Nanobody variants against a Fusobacterium Panacea domain protein

The target was the antitoxin SocA-like Panacea domain-containing protein from Fusobacterium.

Target sequence: MERILDIAKYLTKKYKDEKKEEIDELKLHKILYFSQKEYIMLINDFLFEEDFEGWYLGSINKLVRKEYKSIKMGKEDISLKDIEKKIIDRVFDRYKDMDSYKLSDLSHKEYSWIKSRIGLKRGEKGNQKLLKEDIKIDAERYKKQLIADKKEELLEI

Starting nanobody, numbered sequentially along the chain: EVQLLESGGGEVQPGGSLRLSCAASGFNISDRAVSWYRQAPGKQREWVSVIAFLDITFYAESVKGRFTISRDNAKNTLYLQMSSLRAEDTAVYYCAKPKDLGTKSGELYWGQGTLVTVKP

The predicted pose of the binder on its target:
């Protein structure tokens, strides 16, 4: 069973339960990407093995895109490992209220997405993968940013 | 080679406190996420807490507010301060470290465990 689909179903149900509306697809894909990056940053492991592609509005997983209608209509309770859930929830809480196009703009700053766009003109759809090695670089850059912010932000989530 | 050695387990009354230690070797404890897990008799091993870089911490809901994870980087040692202990906290406690990226996801290095018994 595809791991990213289970996480997408969890996020979709959580969003509906909290916001009383359907999560839009753009937001779903971005929270999935940021969850992977966060898990790499905090745990030094992949949350899931499935890959993203670098599309115009940011990182997209093709399986989640294909199954998006099915994911939205699903009513399944998804069981995640506790540590995974805590980290996914941290990312969800950070971005759940952010405008989806602002989330897209944030994803355009990711090295892994930028590299996947090499050779494309602005606005081209694209189909190149975000390499896992490049997402690891994004996680390391995020770590460095948090270290730089340390003395001004001592908050834990 | 990675080694993890737990200590500090024992018997305690309900409401009591214990501090578990995990001596690490083969890696720098400050550079990696390190976790506590526990396994009660006849049950699956369950996650308890993790401390990550910058001492960002997470706890299972069953222990939040009662347990505190910490580490001493100079001693390369992980700690779990347990308070307000309950009978359901009785378990063998393990420290664990994720294997480095490039191995299978979800694989951990484990210690041998230390027994905590909370008497009725």
């Amino acid at each position: 069973m595809e791991r990213i689909l289970d996480i997408a179903k969890y996020l979709t149900k959580k969003y509906k339960d909290e916001k009383k509306e359907e999560i839009d697809e753009l937001k779903l894909h971005k929270i999935l990407y940021f969850s992977q990056k966060e898990y790499i940053m905090l745990i030094n492991d992949f949350l899931f093995e499935e890959d993203f592609e670098g599309w115009y509005l940011g990182s997209i997983n093709k399986l989640v895109r294909k199954e998006y209608k099915s994911i939205k209509m699903g009513k399944e309770d998804i069981s995640l490992k506790d540590i995974e859930k805590k980290i996914i929830d941290r990312v969800f809480d950070r971005y759940k209220d952010m405008d989806s196009y602002k989330l897209s703009d944030l994803s355009h700053k990711e090295y892994s997405w930028i590299k996947s766009r090499i050779g494309l003109k602005r606005g081209e759809k694209g189909n190149q993968k975000l390499l896992k090695e490049d997402i690891k670089i994004d996680a390391e850059r995020y770590k460095k940013q948090l270290i730089a912010d340390k003395k001004e932000e001592l908050l834990e989530i | 080679e990675v080694q993890l050695l737990e200590s500090g387990g024992g018997e305690v009354q309900p409401g009591g406190s214990l501090r578990l230690s995990c001596a690490a070797s083969g890696f720098n404890i400050s550079d990696r996420a390190v976790s506590w897990y526990r396994q009660a008799p006849g049950k699956q091993r369950e996650w308890v807490s993790v401390i990550a870089f910058l001492d960002i911490t997470f706890y299972a809901e069953s222990v939040k507010g009662r347990f505190t994870i910490s580490r001493d980087n100079a001693k390369n040692t992980l700690y779990l301060q347990m308070s307000s202990l309950r009978a359901e906290d009785t378990a063998v406690y393990y420290c664990a470290k994720p294997k480095d990226l490039g191995t299978k996801s979800g694989e951990l290095y484990w210690g041998q465990g230390t027994l905590v018994t909370v008497k009725p």

Every structure and outcome here was a computed prediction about the interface, and none was measured in a laboratory.

1. The first candidate changed serine 105 to threonine, in the nanobody's CDR3, and predicted affinity stayed about the same. Ser105 had made hydrogen bonds to the target's Asp45 and to the backbone of its Phe46. Threonine, which carries an extra methyl group, lost those bonds and instead rested against the target's Phe46 and Glu49. The new packing may have roughly paid for the lost hydrogen bonds. The starting design remained the incumbent, the best so far and the basis for the next mutation.

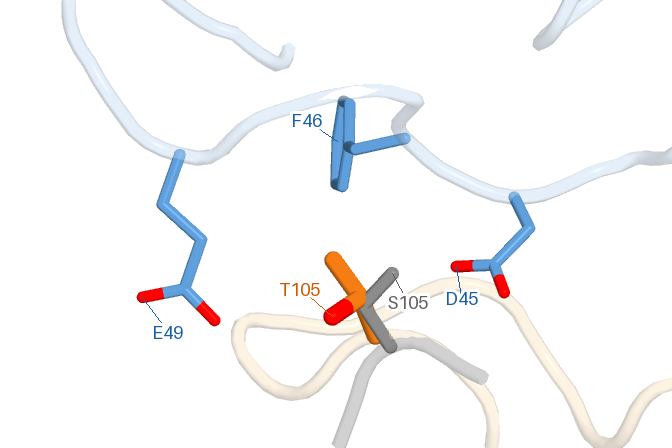
Serine 105 to threonine, with the old side chain in gray, the new one in orange, and the target's Asp45, Phe46 and Glu49 in blue. Here and below, any dashes link polar atoms that lie close in one sampled model; the description keeps to bonds found in a majority of the models.

2. Changing serine 105 to proline improved the modelled interface greatly. Proline also traded serine's hydrogen bonds for packing against the target's Phe46 and Glu49. Since threonine had reached the same partners without benefit, the contacts alone did not explain the gain. Proline's ring restricts the backbone, so it may have held CDR3 in a shape that suited the target. This candidate became the incumbent, and Pro105 was carried forward.

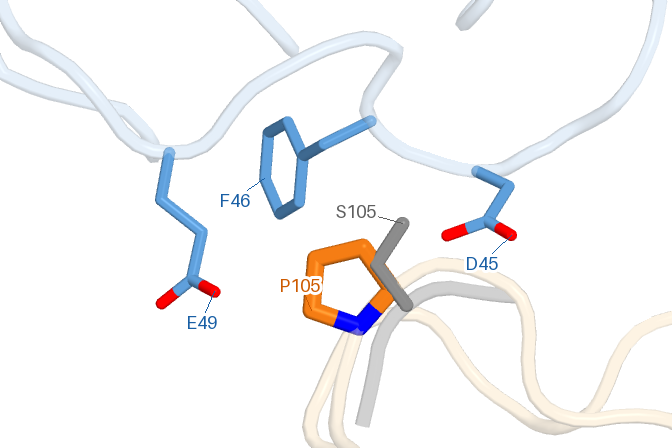
Serine 105 to proline, beside the target's Asp45, Phe46 and Glu49.

3. In CDR2, the mutation of isoleucine 56 to aspartate sharply decreased predicted affinity. Ile56 had lain against the target's Leu42 and Arg90, whereas the mutant could not be placed on the target with confidence. A nearby arginine might seem to invite an acid, but arginine also has a hydrocarbon stem. Nonpolar contact with that stem and with the leucine probably mattered more than a possible charge pair. Ile56 stayed.

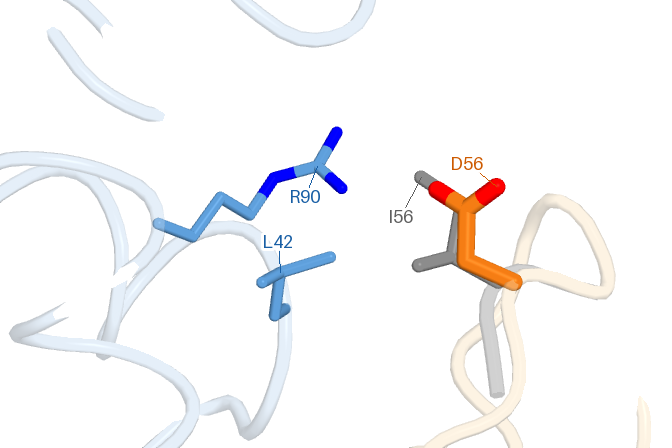
Isoleucine 56 to aspartate, laid onto the incumbent's pose, with the target's Leu42 and Arg90.

4. When a candidate took leucine 54 to aspartate, also in CDR2, the modelled interface deteriorated severely. Leu54 had made a hydrophobic contact with Leu146 on a target helix, and with aspartate no reliable arrangement of the complex emerged. A short, charged side chain is costly to remove from water, which likely made it a poor partner for the target's leucine. The incumbent was kept.

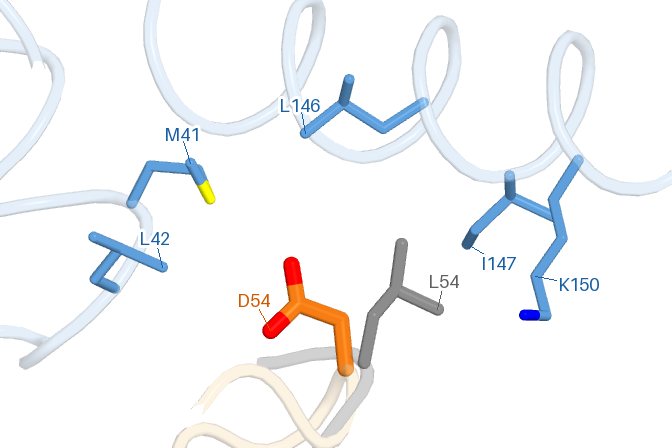
Leucine 54 to aspartate, superimposed on the incumbent's pose, near target residues including Leu146, Ile147 and Lys150.

5. Predicted affinity decreased with the CDR1 mutation of arginine 32 to glutamate. Arg32 had only grazed the target's Asn44, and glutamate made no consistent contact with the target. Elsewhere, the nanobody's Phe53 lost its packing against the target's Leu42. The charge reversal may therefore have acted indirectly, by disturbing the neighboring loop. The mutation was dropped.

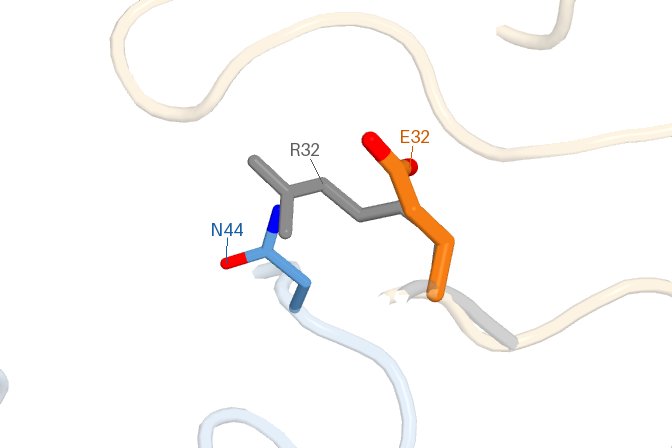
Arginine 32 to glutamate, with the target's Asn44.

6. A candidate changed leucine 54 to isoleucine, and predicted affinity decreased steeply. Where leucine had sat against the target's Leu146, isoleucine only brushed Leu146 and Ile147. The two side chains are equal in size and both hydrophobic, but isoleucine branches closer to the backbone. Together with the aspartate result, this suggested that the site depended on shape as well as on nonpolar character. Leu54 was retained.

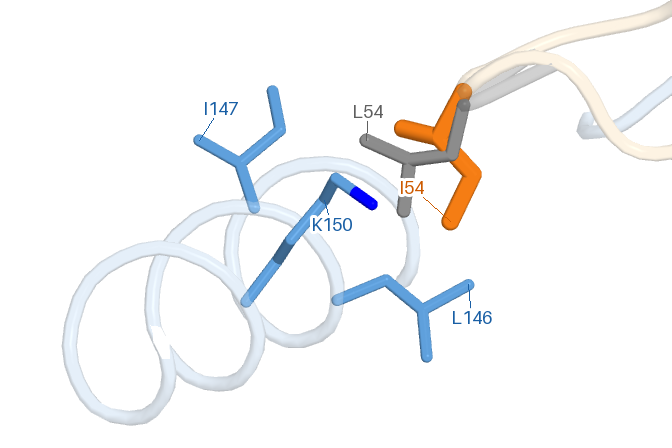
Leucine 54 to isoleucine, alongside the target's Leu146, Ile147 and Lys150.

7. Mutating phenylalanine 58 to leucine, in CDR2, made the modelled interface deteriorate greatly. The aromatic ring had reached across the target's Leu42, Lys86, Ile87 and Arg90. Leucine kept only the contact with Ile87, and the nanobody shifted on the target. The smaller side chain apparently could not bridge these helical surfaces as the broad, flat ring had done. The incumbent stood.

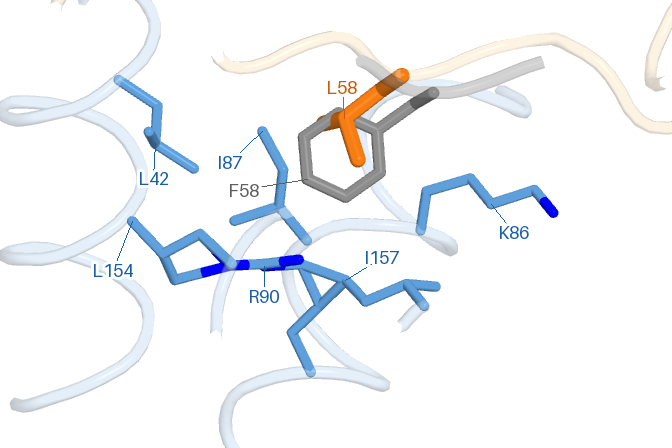
Phenylalanine 58 to leucine, among target residues including Leu42, Lys86, Ile87 and Arg90.

8. The CDR2 mutation of phenylalanine 53 to aspartate brought a large decrease in predicted affinity. In the incumbent, Phe53 had nestled among the target's Met41, Leu42, Lys143, Leu146 and Ile147. With aspartate, the nanobody's placement became uncertain. This patch was mostly hydrophobic, and any attraction to Lys143 was presumably too little to replace the ring's packing. Phe53 stayed.

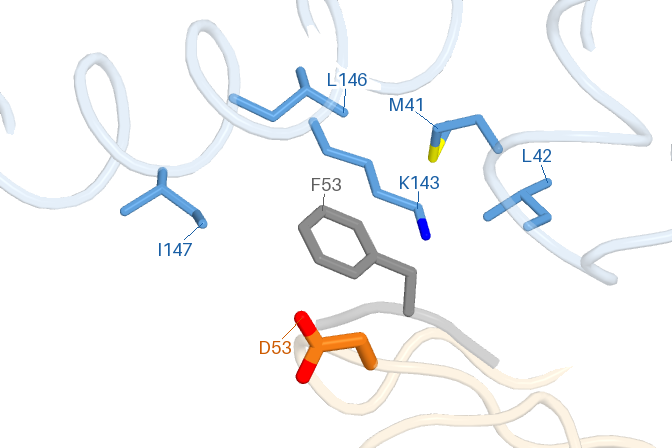
Phenylalanine 53 to aspartate, overlaid on the incumbent's pose, with the target's Met41, Leu42, Lys143, Leu146 and Ile147.

9. With the change of phenylalanine 58 to arginine, the modelled interface deteriorated sharply. No dependable complex was predicted, so there were no new contacts to inspect. The ring had been in contact with the target's Lys86 and Arg90, and arginine would have brought another positive charge close to them. Repulsion may have compounded the loss of aromatic packing. The candidate was set aside.

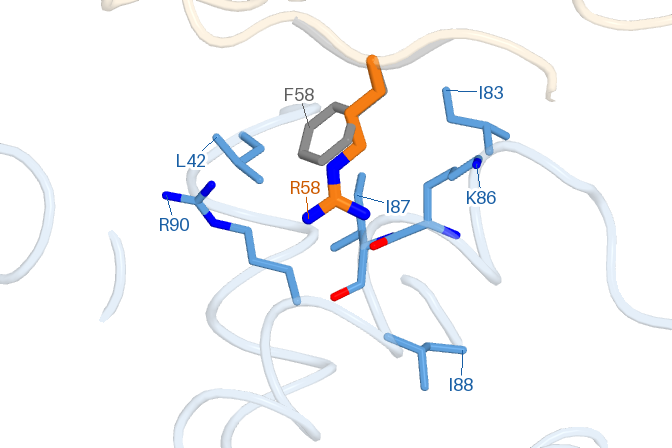
Phenylalanine 58 to arginine, laid onto the incumbent's pose, with target residues including Leu42, Lys86, Ile87 and Arg90.

10. Another candidate took isoleucine 56 to glutamine, and predicted affinity decreased greatly. Isoleucine's contacts with the target's Leu42 and Arg90 gave way to a complex with no well-defined geometry. Because glutamine is polar but neutral, negative charge was unlikely to be the whole explanation for the earlier aspartate result. Both pointed toward a need for nonpolar surface here, and Ile56 was kept.

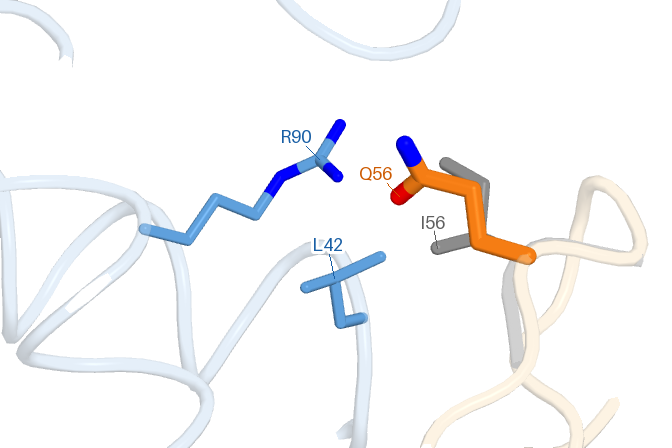
Isoleucine 56 to glutamine, superimposed on the incumbent's pose, beside the target's Leu42 and Arg90.

11. Changing phenylalanine 58 to tyrosine caused a severe deterioration of the modelled interface. Tyrosine added only a hydroxyl to the ring that had lain among the target's Leu42, Lys86, Ile87 and Arg90, yet the nanobody could no longer be positioned reliably. The hydroxyl may have lacked room or a hydrogen-bonding partner. Alongside leucine and arginine, this suggested a site closely fitted to phenylalanine, which remained in place.

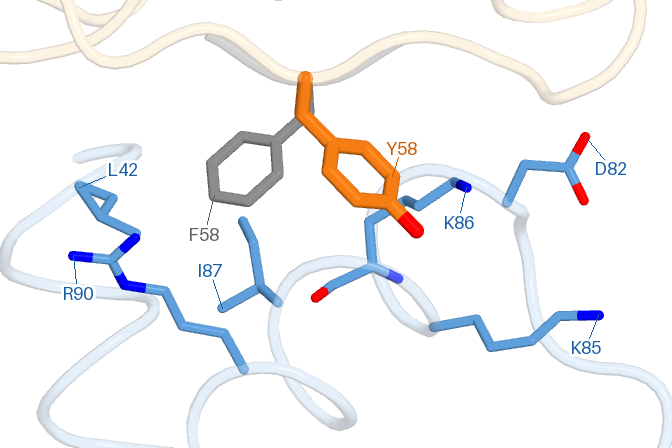
Phenylalanine 58 to tyrosine, overlaid on the incumbent's pose, near target residues including Leu42, Lys86, Ile87 and Arg90.

12. In CDR3, taking glycine 106 to glutamate decreased predicted affinity by a wide margin. The backbone of Gly106 had formed a hydrogen bond with the target's Asp45, and the mutant yielded no trustworthy binding position. Glutamate could have repelled that aspartate, or the loop could have required a backbone shape that glycine adopts most easily. This candidate could not separate the two ideas, and Gly106 stayed.

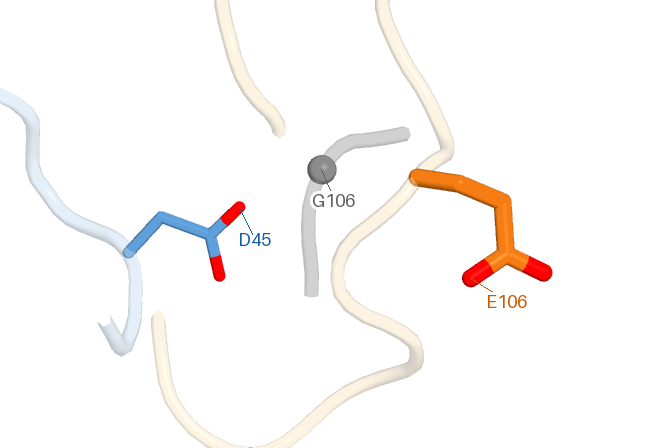
Glycine 106 to glutamate, with the target's Asp45.

13. A candidate mutated arginine 32 to tyrosine, and the modelled interface deteriorated greatly. Arg32 had made only glancing contact with the target's Asn44, but with tyrosine the whole placement became doubtful. So slight a contact did not explain so large an effect. Given the glutamate result too, arginine may have helped to organize the nanobody's own loops. The incumbent was unchanged.

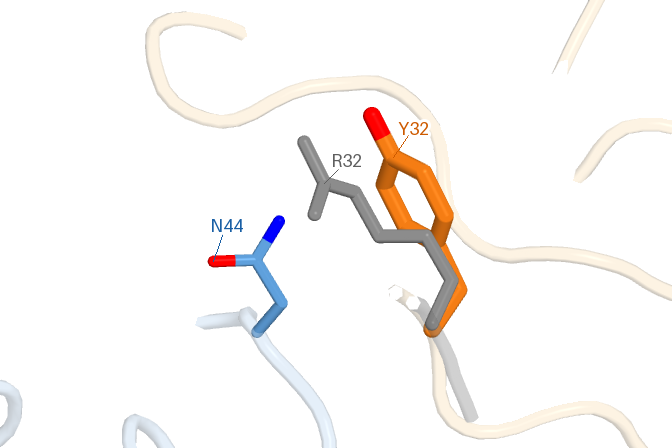
Arginine 32 to tyrosine, laid onto the incumbent's pose, near the target's Asn44.

14. The CDR1 mutation of aspartate 31 to asparagine increased predicted affinity. Neither residue made lasting contact with the target, so the contacts offered no explanation. The mutation removed a negative charge while nearly preserving shape, and an effect on electrostatics or loop conformation was possible. This candidate became the incumbent, carrying Asn31 together with Pro105.

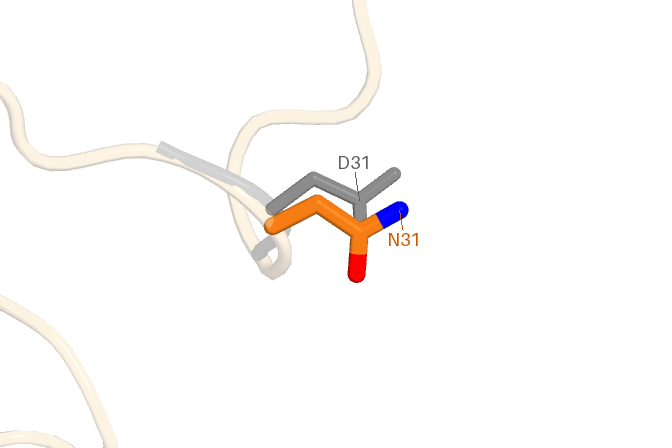
Aspartate 31 to asparagine, with no target residue near enough to be drawn.

15. When a candidate changed alanine 33 to leucine, also in CDR1, the modelled interface deteriorated steeply. Alanine's methyl group had sat against the target's Ile43, and with leucine the prediction settled on no convincing complex. Although leucine is chemically suited to an isoleucine partner, it was probably too bulky for the space. Ala33 was retained.

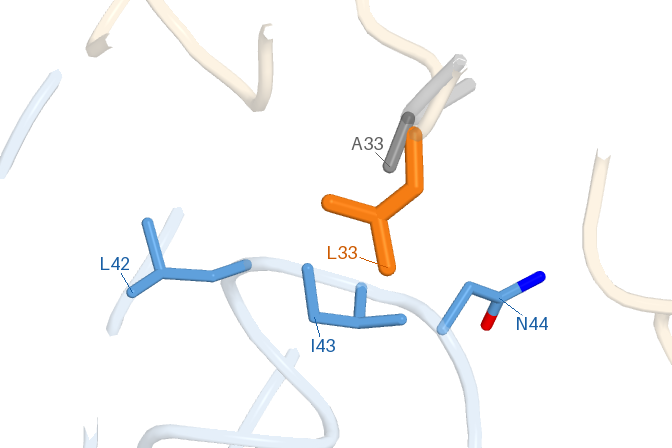
Alanine 33 to leucine, superimposed on the incumbent's pose, with the target's Leu42, Ile43 and Asn44.

16. Mutating phenylalanine 53 to glutamate decreased predicted affinity sharply. The ring had occupied the patch formed by the target's Met41, Leu42, Lys143, Leu146 and Ile147, and without it the nanobody again had no secure placement. Glutamate reaches farther than aspartate, but both fared poorly, suggesting that an acid of either length was no substitute for a large hydrophobic group. The incumbent held.

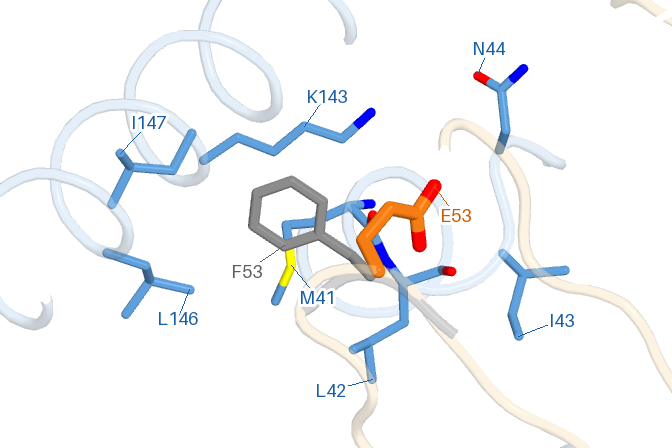
Phenylalanine 53 to glutamate, overlaid on the incumbent's pose, among target residues including Met41, Leu42, Lys143, Leu146 and Ile147.

17. With the change of aspartate 100 to glycine, in CDR3, the modelled interface improved. Asp100 had skimmed the target's Asn44, and glycine lightly touched both Asn44 and Asp45. The nanobody's Leu101 gained packing against the target's Ile40, and its Lys64 no longer sat close to the like-charged target Lys86. Against those changes, the nanobody's Phe53 lost packing with the target's Leu42 and Leu146. Removing an acid near Asp45, or freeing the backbone, may have let the nanobody settle more favorably overall. This candidate became the incumbent.

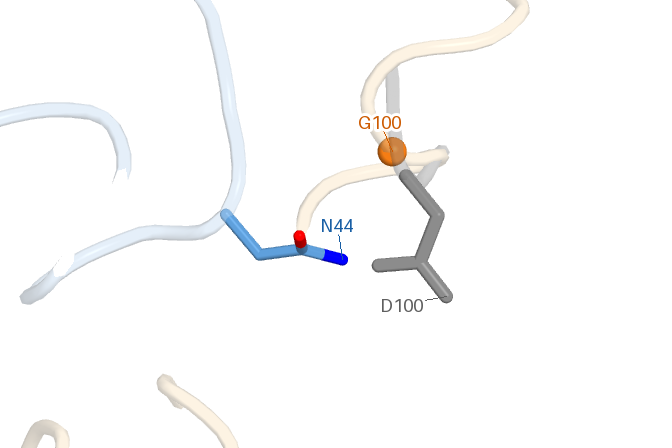
Aspartate 100 to glycine, beside the target's Asn44.

The best design overall combined serine 105 to proline, aspartate 31 to asparagine and aspartate 100 to glycine. Its modelled interface was greatly improved over the start and was predicted with confidence.

Final sequence: EVQLLESGGGEVQPGGSLRLSCAASGFNISNRAVSWYRQAPGKQREWVSVIAFLDITFYAESVKGRFTISRDNAKNTLYLQMSSLRAEDTAVYYCAKPKGLGTKPGELYWGQGTLVTVKP

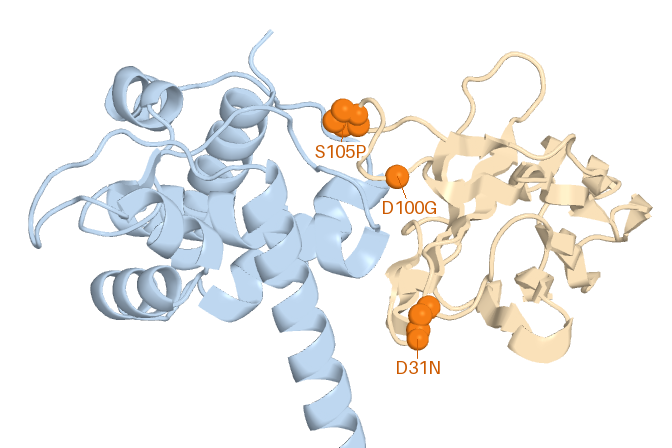
The whole final complex, with the target in pale blue, the nanobody in pale orange, and the side chains that differ from the start as orange spheres.

For this target, the predictions favored a closely fitted hydrophobic CDR2. In the final nanobody, Phe58 spanned the target's Leu42, Lys86, Ile87 and Arg90, and even tyrosine could not replace it. Phe53 lay against the target's Met41, Lys143 and Ile147 and shared a backbone hydrogen bond with its Leu42. Leu54 offered a suitable shape to the target's Leu146, while Ile56 supplied nonpolar surface to its Leu42 and Arg90. The nanobody's Trp47, Val50, Ala52 and Pro98 added packing, and its Glu61 formed a salt bridge with the target's Lys86, though none of these positions was varied.

In CDR1, the predictions favored a small alanine at 33 against the target's Ile43, arginine at 32 and neutral asparagine at 31. In CDR3, they favored proline at 105 against the target's Phe46 and Glu49, with glycines at 100 and 106 near its Asp45, while the unvaried Leu101 lay along the same target loop. They argued against polar or charged replacements for the hydrophobic CDR2 residues tested, changes of shape at 54 and 58, extra bulk at 33, and acidic side chains near the target's Asp45.